# Substitutions in a minibinder against a Eubacteriales dehydratase

The target is a dehydratase from Eubacteriales.

Target sequence: MNHFKFEDIKIGDEVEFSYEITEDKMNKFRDITGDINYLHNDAEYANKKGYPERVVYGMLTSSFLSTLAGVYMPGEYSLIHSVEINYIKPVFLSSSPLKIKAKVIEKEERFKQIELKYYITDKEDKKVCRGNMKIGFIKEE

Starting binder sequence: GDDDDDEDDFWNDKYDIFIIIRLFKTGQATAQVWDNDGNVTYYTFNPDIDPTPKEITEDEMLAIIAKNGKGKFFMGSDAYAKALAEYQ

Modelled complex:
Amino acid sequence: MNHFKFEDIKIGDEVEFSYEITEDKMNKFRDITGDINYLHNDAEYANKKGYPERVVYGMLTSSFLSTLAGVYMPGEYSLIHSVEINYIKPVFLSSSPLKIKAKVIEKEERFKQIELKYYITDKEDKKVCRGNMKIGFIKEE
Amino acid sequence: GDDDDDEDDFWNDKYDIFIIIRLFKTGQATAQVWDNDGNVTYYTFNPDIDPTPKEITEDEMLAIIAKNGKGKFFMGSDAYAKALAEYQ
Repeated sequence: MNHFKFEDIKIGDEVEFSYEITEDKMNKFRDITGDINYLHNDAEYANKKGYPERVVYGMLTSSFLSTLAGVYMPGEYSLIHSVEINYIKPVFLSSSPLKIKAKVIEKEERFKQIELKYYITDKEDKKVCRGNMKIGFIKEE
Repeated sequence: GDDDDDEDDFWNDKYDIFIIIRLFKTGQATAQVWDNDGNVTYYTFNPDIDPTPKEITEDEMLAIIAKNGKGKFFMGSDAYAKALAEYQ
């Protein structure tokens, strides 16, 4: 878990990490959210709708933005203020591992807030999700 | 080519295409093309008869899938080339 202070972060700083989407994570996301949609849970249904596999929940794919903020950039002192998310390609279990790549594009000194631009990519480094995050800092002590 | 822009476009919201092709044993194929905003267009073609994709509706794609049953999938920006190579 990183511990970047607002003052230590520079515009242009980059961070990345990889993660796996597994069947177990799909089941846990279903159990947490109640999203029982057949597109995510029934391979035959997904196949009939034109997909090779069950489609991963977009919000499961992007749920790791919480890890981006809370673990990587800035880490410990983060408090997410806003998240913009655009899902631009379907994700399958076979798309894993995924990767989040983020860059600091703005610092707001008045509110001690950073803005990240991010992409999520599949195992072939193709973009599946994009957006921005605005992240504040909680008191260090 | 890469004769115009600088080297690293990764942070650009440049247009990017994702293609799903389903090639059926009958020789017919369907394609789904996802644009950079998540919009989808649908196509059909036959590699053997006329490989030029013809735009169709989603309902037409689903009807083709229902009629043809099982098929083989090819994905990515090079999905069309992969599908042609597999068919031949």

All structures and binding effects described here are computed predictions, and nothing has been measured.

## Step 1

Leu62, in the binder's first helix, rests against target Lys49. What does p.Leu62Arg do?

The variant is expected to be a weaker binder and is dropped. Arginine puts a positive charge near target Lys49, probably trading a nonpolar contact for repulsion. Binder Arg22 also loses a hydrogen bond to target Asn47.

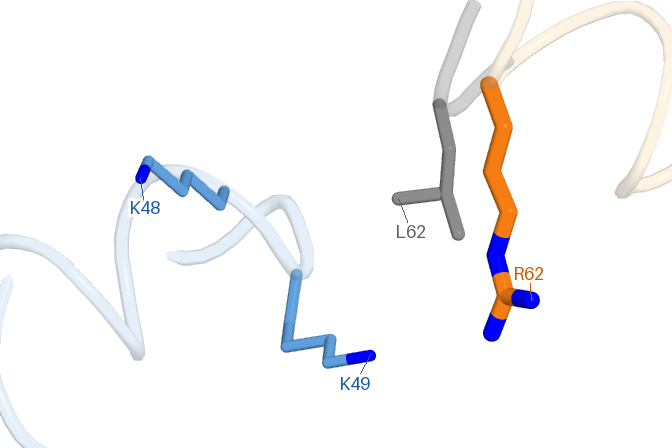
p.Leu62Arg is shown with the old side chain in gray, the new one in orange, and target Lys48 and Lys49 in blue. Dashes in these pictures mark polar contacts in a single prediction; only those that persist from model to model count as bonds in the text.

## Step 2

On the binder's fourth strand, Phe73 lies against target Tyr51 and Pro52. How does p.Phe73Ala fare?

It is inferior by the score, so phenylalanine stays. Alanine reaches only Pro52 of that pair. Binder Phe18 and Ile20 pick up contacts with target Phe92, and Ile20 also with target Pro52, but these apparently cannot make up for the missing ring.

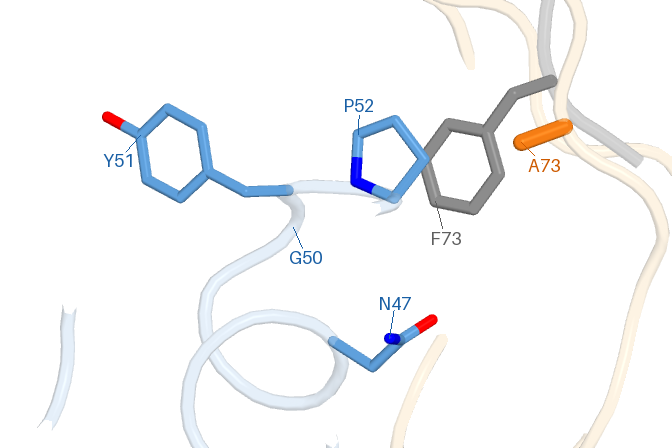
p.Phe73Ala is shown with target Asn47, Gly50, Tyr51 and Pro52.

## Step 3

Gln32, on the binder's second strand, hydrogen-bonds to the backbone of target Gly50. What follows from p.Gln32Glu?

This design is expected to be a far weaker binder and is discarded. It cannot be placed reliably on the target, so its contacts are unknown. One possibility is that a negative charge is unwelcome beside the target's backbone carbonyl oxygen.

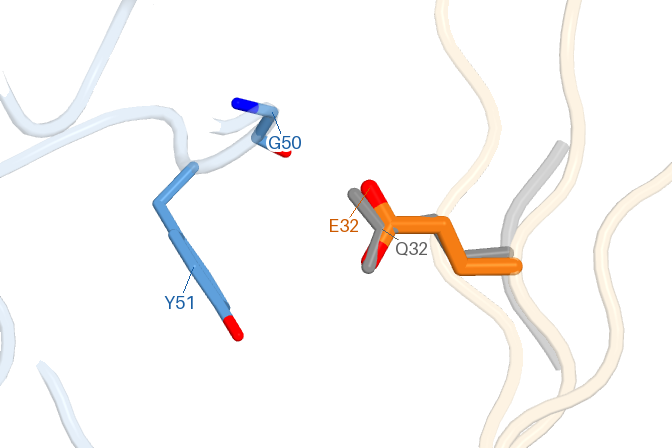
p.Gln32Glu appears beside target Gly50 and Tyr51.

## Step 4

With p.Phe73Leu, an aliphatic side chain replaces the binder ring that meets target Tyr51 and Pro52. How does the design respond?

By the score it is far inferior, and Phe73 remains. No dependable binding arrangement emerges. Since alanine does less harm, lost bulk alone is an unlikely explanation, and leucine's branched shape may fit poorly here.

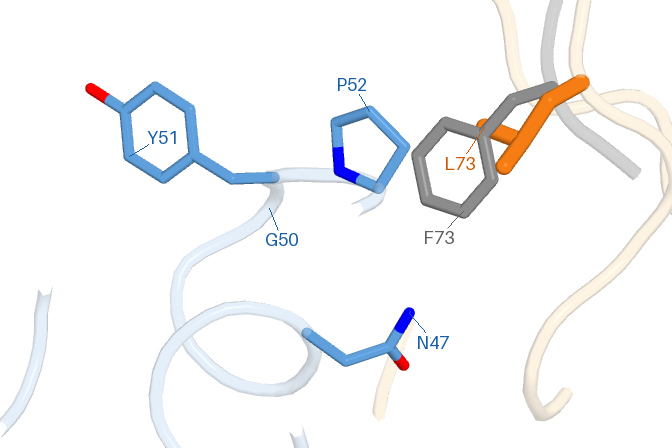
p.Phe73Leu is drawn with target Asn47, Gly50, Tyr51 and Pro52.

## Step 5

Binder loop residue Trp11 touches target Glu14, Lys101, Ala102, Lys103, Lys117 and Tyr119, and makes a backbone hydrogen bond to that same Lys117. What is the effect of p.Trp11Phe?

A weaker binder is expected, and tryptophan is retained. Phenylalanine touches only target Lys117 and loses the hydrogen bond, while binder Phe10 lets go of target Thr121 and Lys127. Despite some new packing elsewhere, the smaller ring seems unable to cover this broad patch.

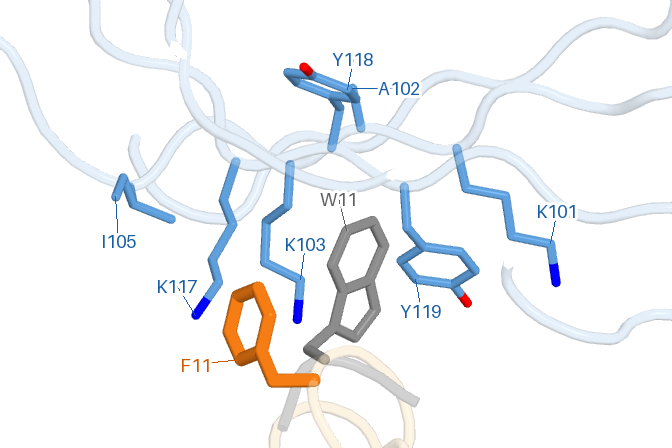
p.Trp11Phe is shown among target residues including Lys101, Lys103, Lys117 and Tyr119.

## Step 6

Trp34, on the binder's second strand, contacts target Tyr51 and Pro90. How does p.Trp34Met compare?

It is inferior by the score and is set aside. Methionine keeps target Pro90 but loses target Tyr51, which binder Ile20 now touches. The wide indole ring probably bridges the two target residues better than a flexible chain does.

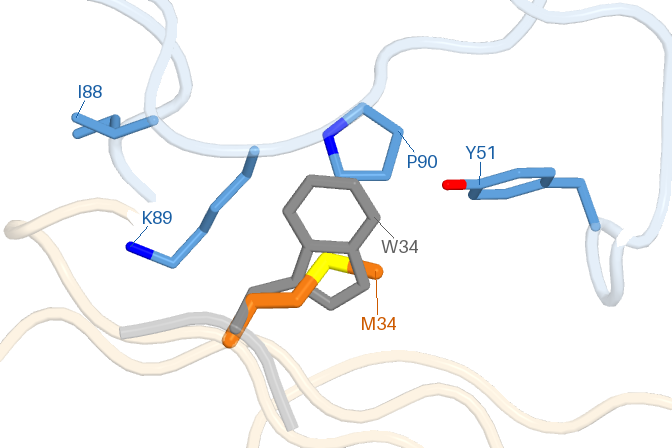
p.Trp34Met appears with target Tyr51, Ile88, Lys89 and Pro90.

## Step 7

From the binder's first strand, Arg22 hydrogen-bonds to the backbone and side chain of target Asn47. What happens with p.Arg22Gln?

The result is expected to be a stronger binder and becomes the best design so far. Glutamine only grazes target Gly50, and binder Lys70 now settles against target Asn47. Removing a positive charge near target Lys48 and Lys49 may help, as may leaving room for binder Lys70.

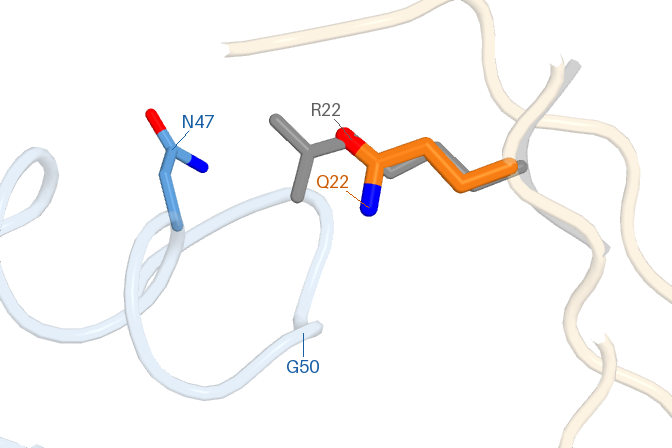
p.Arg22Gln is shown near target Asn47 and Gly50.

## Step 8

In the best design so far, binder Phe73 lies against target Gly50, Tyr51 and Pro52. What does p.Phe73Ile bring?

A far weaker binder is expected, with no trustworthy placement on the target, and the substitution is rejected. Alanine, leucine and isoleucine all fall short, which suggests that this surface prefers a flat aromatic ring and tolerates branched replacements least.

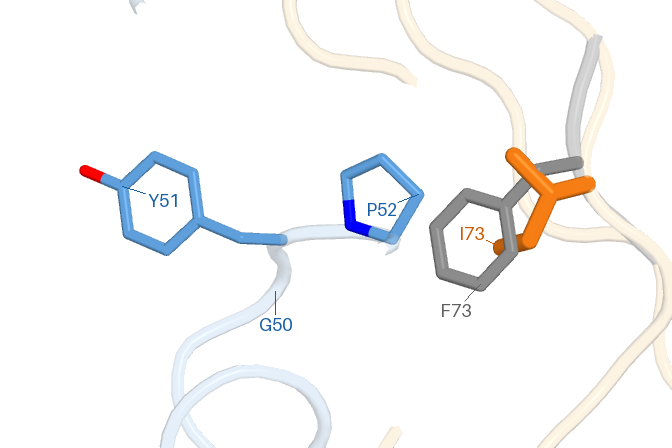
p.Phe73Ile is drawn with target Gly50, Tyr51 and Pro52.

## Step 9

Asp6, in the binder's N-terminal loop, has no lasting contact with the target. What comes of p.Asp6Ser?

The design is about level by the score, and Asp6 stays. Serine finds no partner either, so this position probably contributes little to the interface.

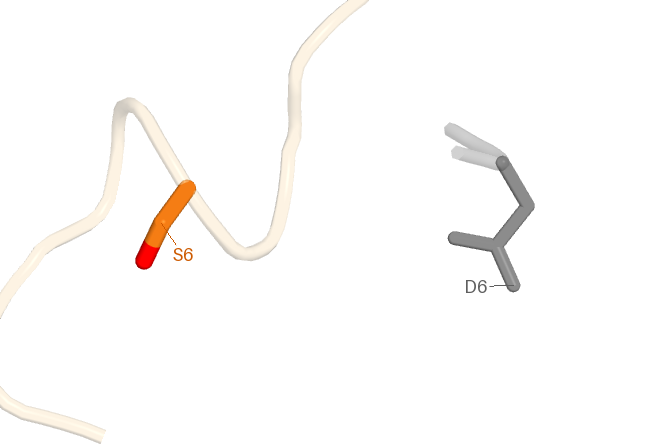
p.Asp6Ser is shown with the old binder overlaid on the new pose and no target residue close enough to draw.

## Step 10

Binder loop residue Glu7 has no regular partner on the target. How does the charge reversal p.Glu7Lys turn out?

Predicted binding is essentially unchanged, and the substitution is not adopted. Lysine also forms no stable contact, so the charge is presumably too distant to matter.

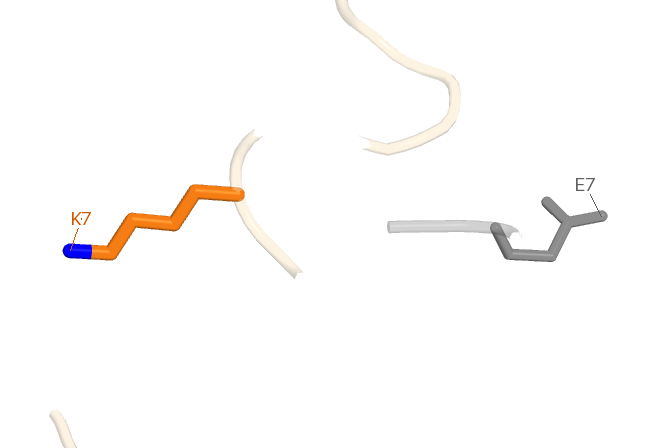
p.Glu7Lys is shown with the old binder superposed on the new pose and no target residue within drawing range.

## Step 11

Binder Gln32 still hydrogen-bonds to the backbone of target Gly50. What results when p.Gln32Asn shortens it?

This variant is superior by the score and is carried forward along with Gln22. Asparagine gives up the bond and merely brushes target Gly50. Meanwhile, binder Ile20 gains contact with target Pro52, and binder Lys70 hydrogen-bonds to target Asn47. A shorter neutral amide may let these neighbors seat better. The old bond is evidently dispensable, which points to charge as the trouble with glutamate.

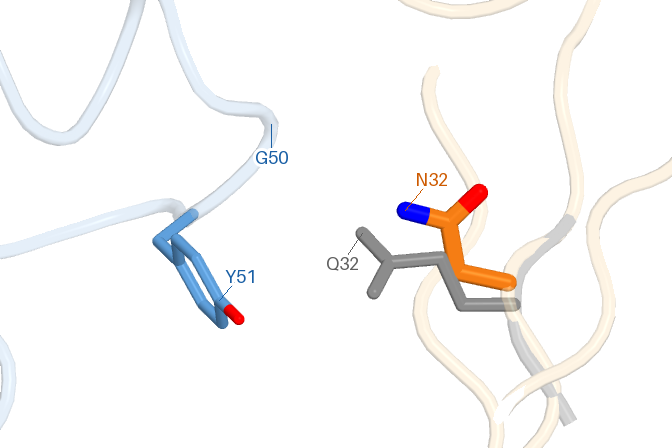
p.Gln32Asn appears beside target Gly50 and Tyr51.

## Step 12

Gly38, on the binder's third strand, makes only glancing contact with target Tyr87 and Ile88. What does p.Gly38Phe do?

By the score it roughly ties, so glycine stays. The ring packs against both residues, binder Tyr15 reaches target Ile88 and Tyr119, and binder Asp13 gains a salt bridge to target Lys117. Binder Ile20, however, loses target Phe92. The contacts do not readily explain why these gains bring no advantage.

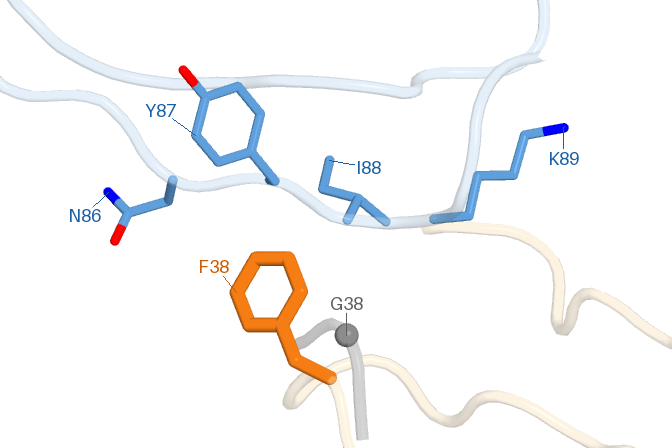
p.Gly38Phe is drawn with target Asn86, Tyr87, Ile88 and Lys89.

## Step 13

In the best design so far, binder loop residue Tyr15 makes no consistent target contact. How does p.Tyr15Asp fare?

It is expected to be a stronger binder, and Asp15 joins Gln22 and Asn32. Aspartate forms a salt bridge with target Lys89, lies against target Lys126 and Lys127, and hydrogen-bonds to the latter's backbone. Binder Lys14 gains a backbone hydrogen bond to target Lys127, while binder Asp16 gains one to target Lys89 and a salt bridge to target Lys126. A small acidic residue plausibly draws the loop onto this lysine cluster.

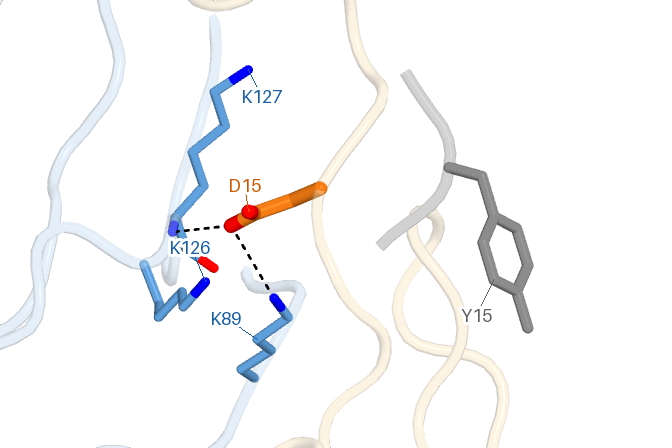
p.Tyr15Asp is shown with target Lys89, Lys126 and Lys127, the old binder overlaid on the new pose.

## Step 14

Binder Gly38 skims target Tyr87 and Ile88. What is the effect of p.Gly38Glu?

The design is inferior by the score and is not kept. Glutamate contacts target Asn86 and Tyr87, but binder Asp15 loses its salt bridge to target Lys89. Binder Asp13 also loses its backbone hydrogen bond to target Tyr119 and its contact with target Arg130. Because bulky phenylalanine is tolerated here, the added charge may be what unsettles the acidic loop.

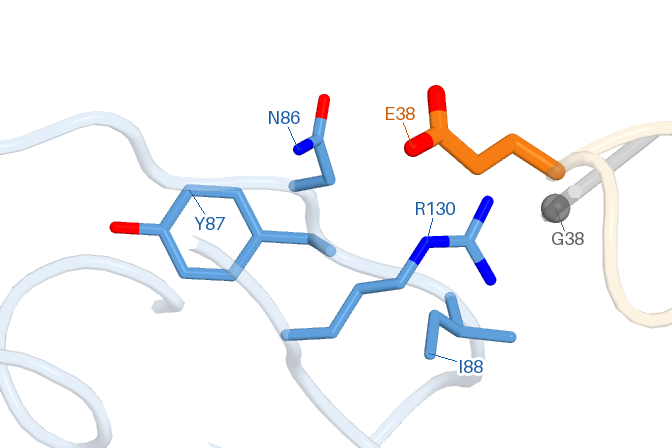
p.Gly38Glu appears with target Asn86, Tyr87, Ile88 and Arg130.

## Step 15

Binder Asp15 pairs with target Lys89 and touches target Lys126 and Lys127. What follows from p.Asp15Leu?

A weaker binder is expected, so aspartate stays. Leucine holds no lasting contact, and binder Lys14 loses its backbone hydrogen bond to target Lys127. Neither leucine nor tyrosine engages the lysines, which supports a role for the carboxylate.

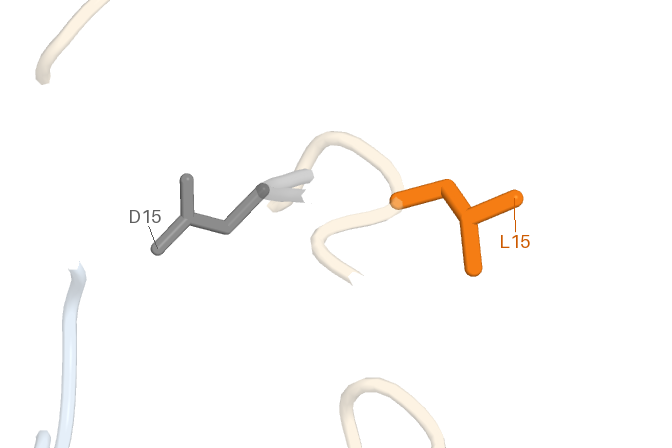
p.Asp15Leu is shown with the old binder superposed on the new pose and no target residue near enough to draw.

## Step 16

Binder Trp11 covers the target patch that includes Lys101, Lys103, Lys117 and Tyr119. How does p.Trp11Gln compare?

By the score it is inferior, and Trp11 remains. Glutamine makes only a backbone hydrogen bond to target Lys127. Binder Phe10 shifts from target Thr121 and Lys127 toward the vacated patch, and binder Asn12 loses its backbone bond to target Tyr119. As in the phenylalanine variant, the loop seems to need the large indole to hold its position.

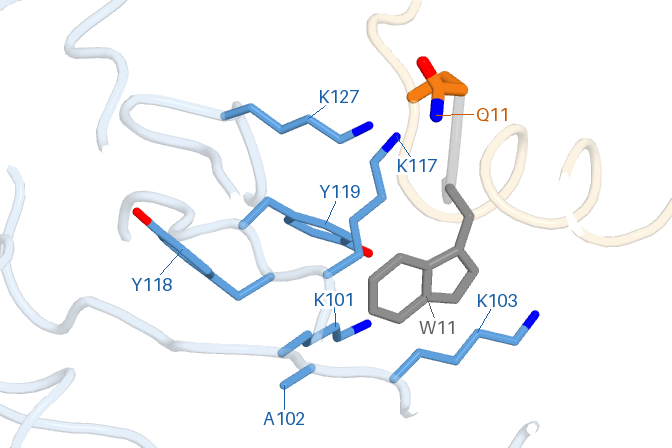
p.Trp11Gln is drawn among target residues including Lys101, Lys103, Lys117, Tyr119 and Lys127.

## Step 17

Ala66, in the binder's first helix, has no persistent target contact. What happens with p.Ala66Glu?

Expected binding is about the same, and alanine is kept. Glutamate likewise finds no steady partner, which probably explains the lack of effect.

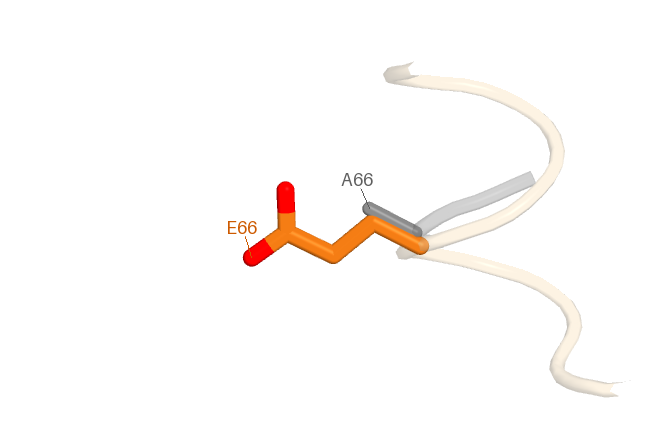
p.Ala66Glu is shown with no target residue close enough to include.

## Step 18

Ile20, on the binder's first strand, sits against target Pro52 and Phe92. What does p.Ile20Arg bring?

The variant is expected to be a far weaker binder and is discarded. Its position on the target is too uncertain to read contacts from. A long, charged side chain is probably hard to accommodate against these nonpolar rings.

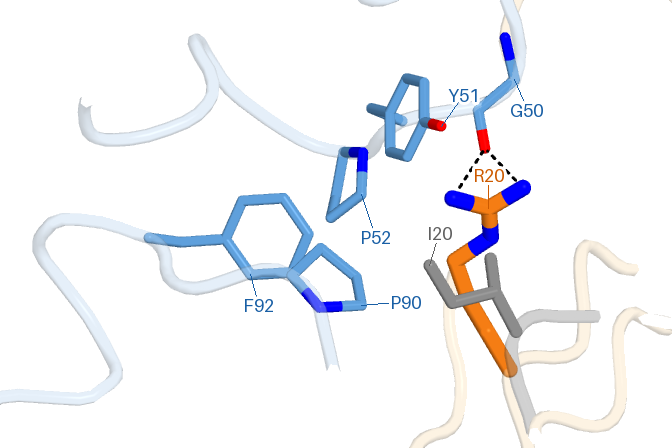
p.Ile20Arg appears with target Gly50, Tyr51, Pro52, Pro90 and Phe92.

## Step 19

Binder loop residue Asp8 has no stable contact with the target. What comes of p.Asp8Glu?

The two designs are comparable by the score, so Asp8 stays. Glutamate keeps the charge, and its extra length apparently brings no partner within reach.

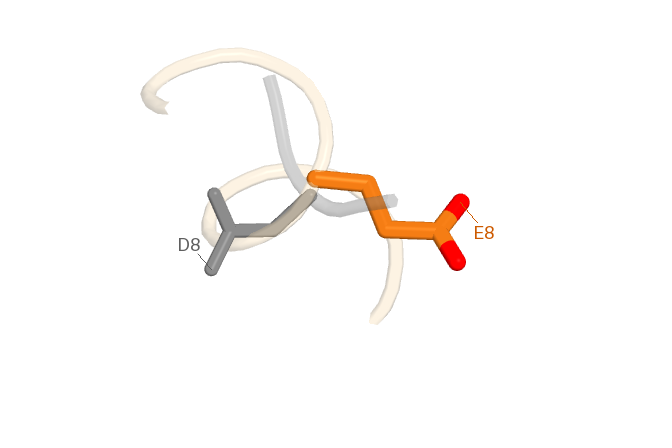
p.Asp8Glu is shown with no target residue within drawing range.

## The resulting design

The best design overall comes from step 13 and carries p.Tyr15Asp + p.Arg22Gln + p.Gln32Asn. It is expected to be a far stronger binder than the starting design, and its interface is predicted with confidence.

Final binder sequence: GDDDDDEDDFWNDKDDIFIIIQLFKTGQATANVWDNDGNVTYYTFNPDIDPTPKEITEDEMLAIIAKNGKGKFFMGSDAYAKALAEYQ

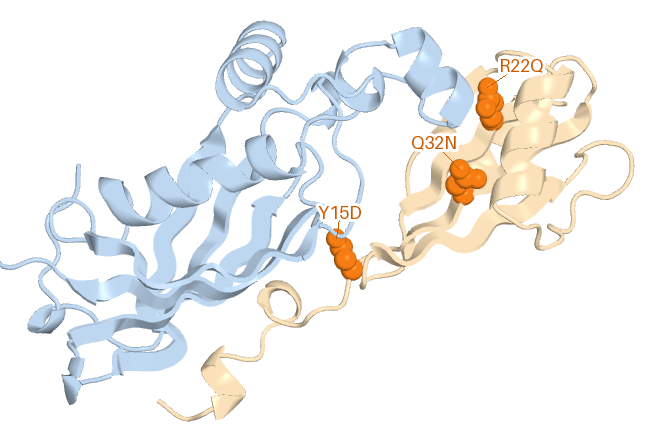
The whole final complex is shown with the target in pale blue, the binder in pale orange, and the side chains that differ from the start as orange spheres.

## What this target wants from a binder

Along the target's lysine-rich surface, the predictions favor a binder loop, from Phe10 to Asp16, that combines aromatic packing, backbone hydrogen bonds and acidic side chains. Tryptophan is preferred at binder position 11, spanning the patch around target Lys117 and Tyr119. Aspartate is preferred at position 15, facing target Lys89, Lys126 and Lys127.

Around target Tyr51, Pro52, Pro90 and Phe92, they favor nonpolar packing from the binder's strands, with the aromatic rings of Trp34 and Phe73 and the aliphatic Ile20. Nearby, the binder does best with the neutral amides Gln22 and Asn32, and with Leu62 against target Lys49.

The predictions disfavor shrinking or removing the rings at binder positions 11, 34 and 73, especially with leucine or isoleucine at 73. They also disfavor arginine at 20, 22 or 62, glutamate at 32 or 38, and leucine or tyrosine at 15. The substitutions tried at positions 6, 7, 8 and 66, which lack steady target contacts, make little predicted difference.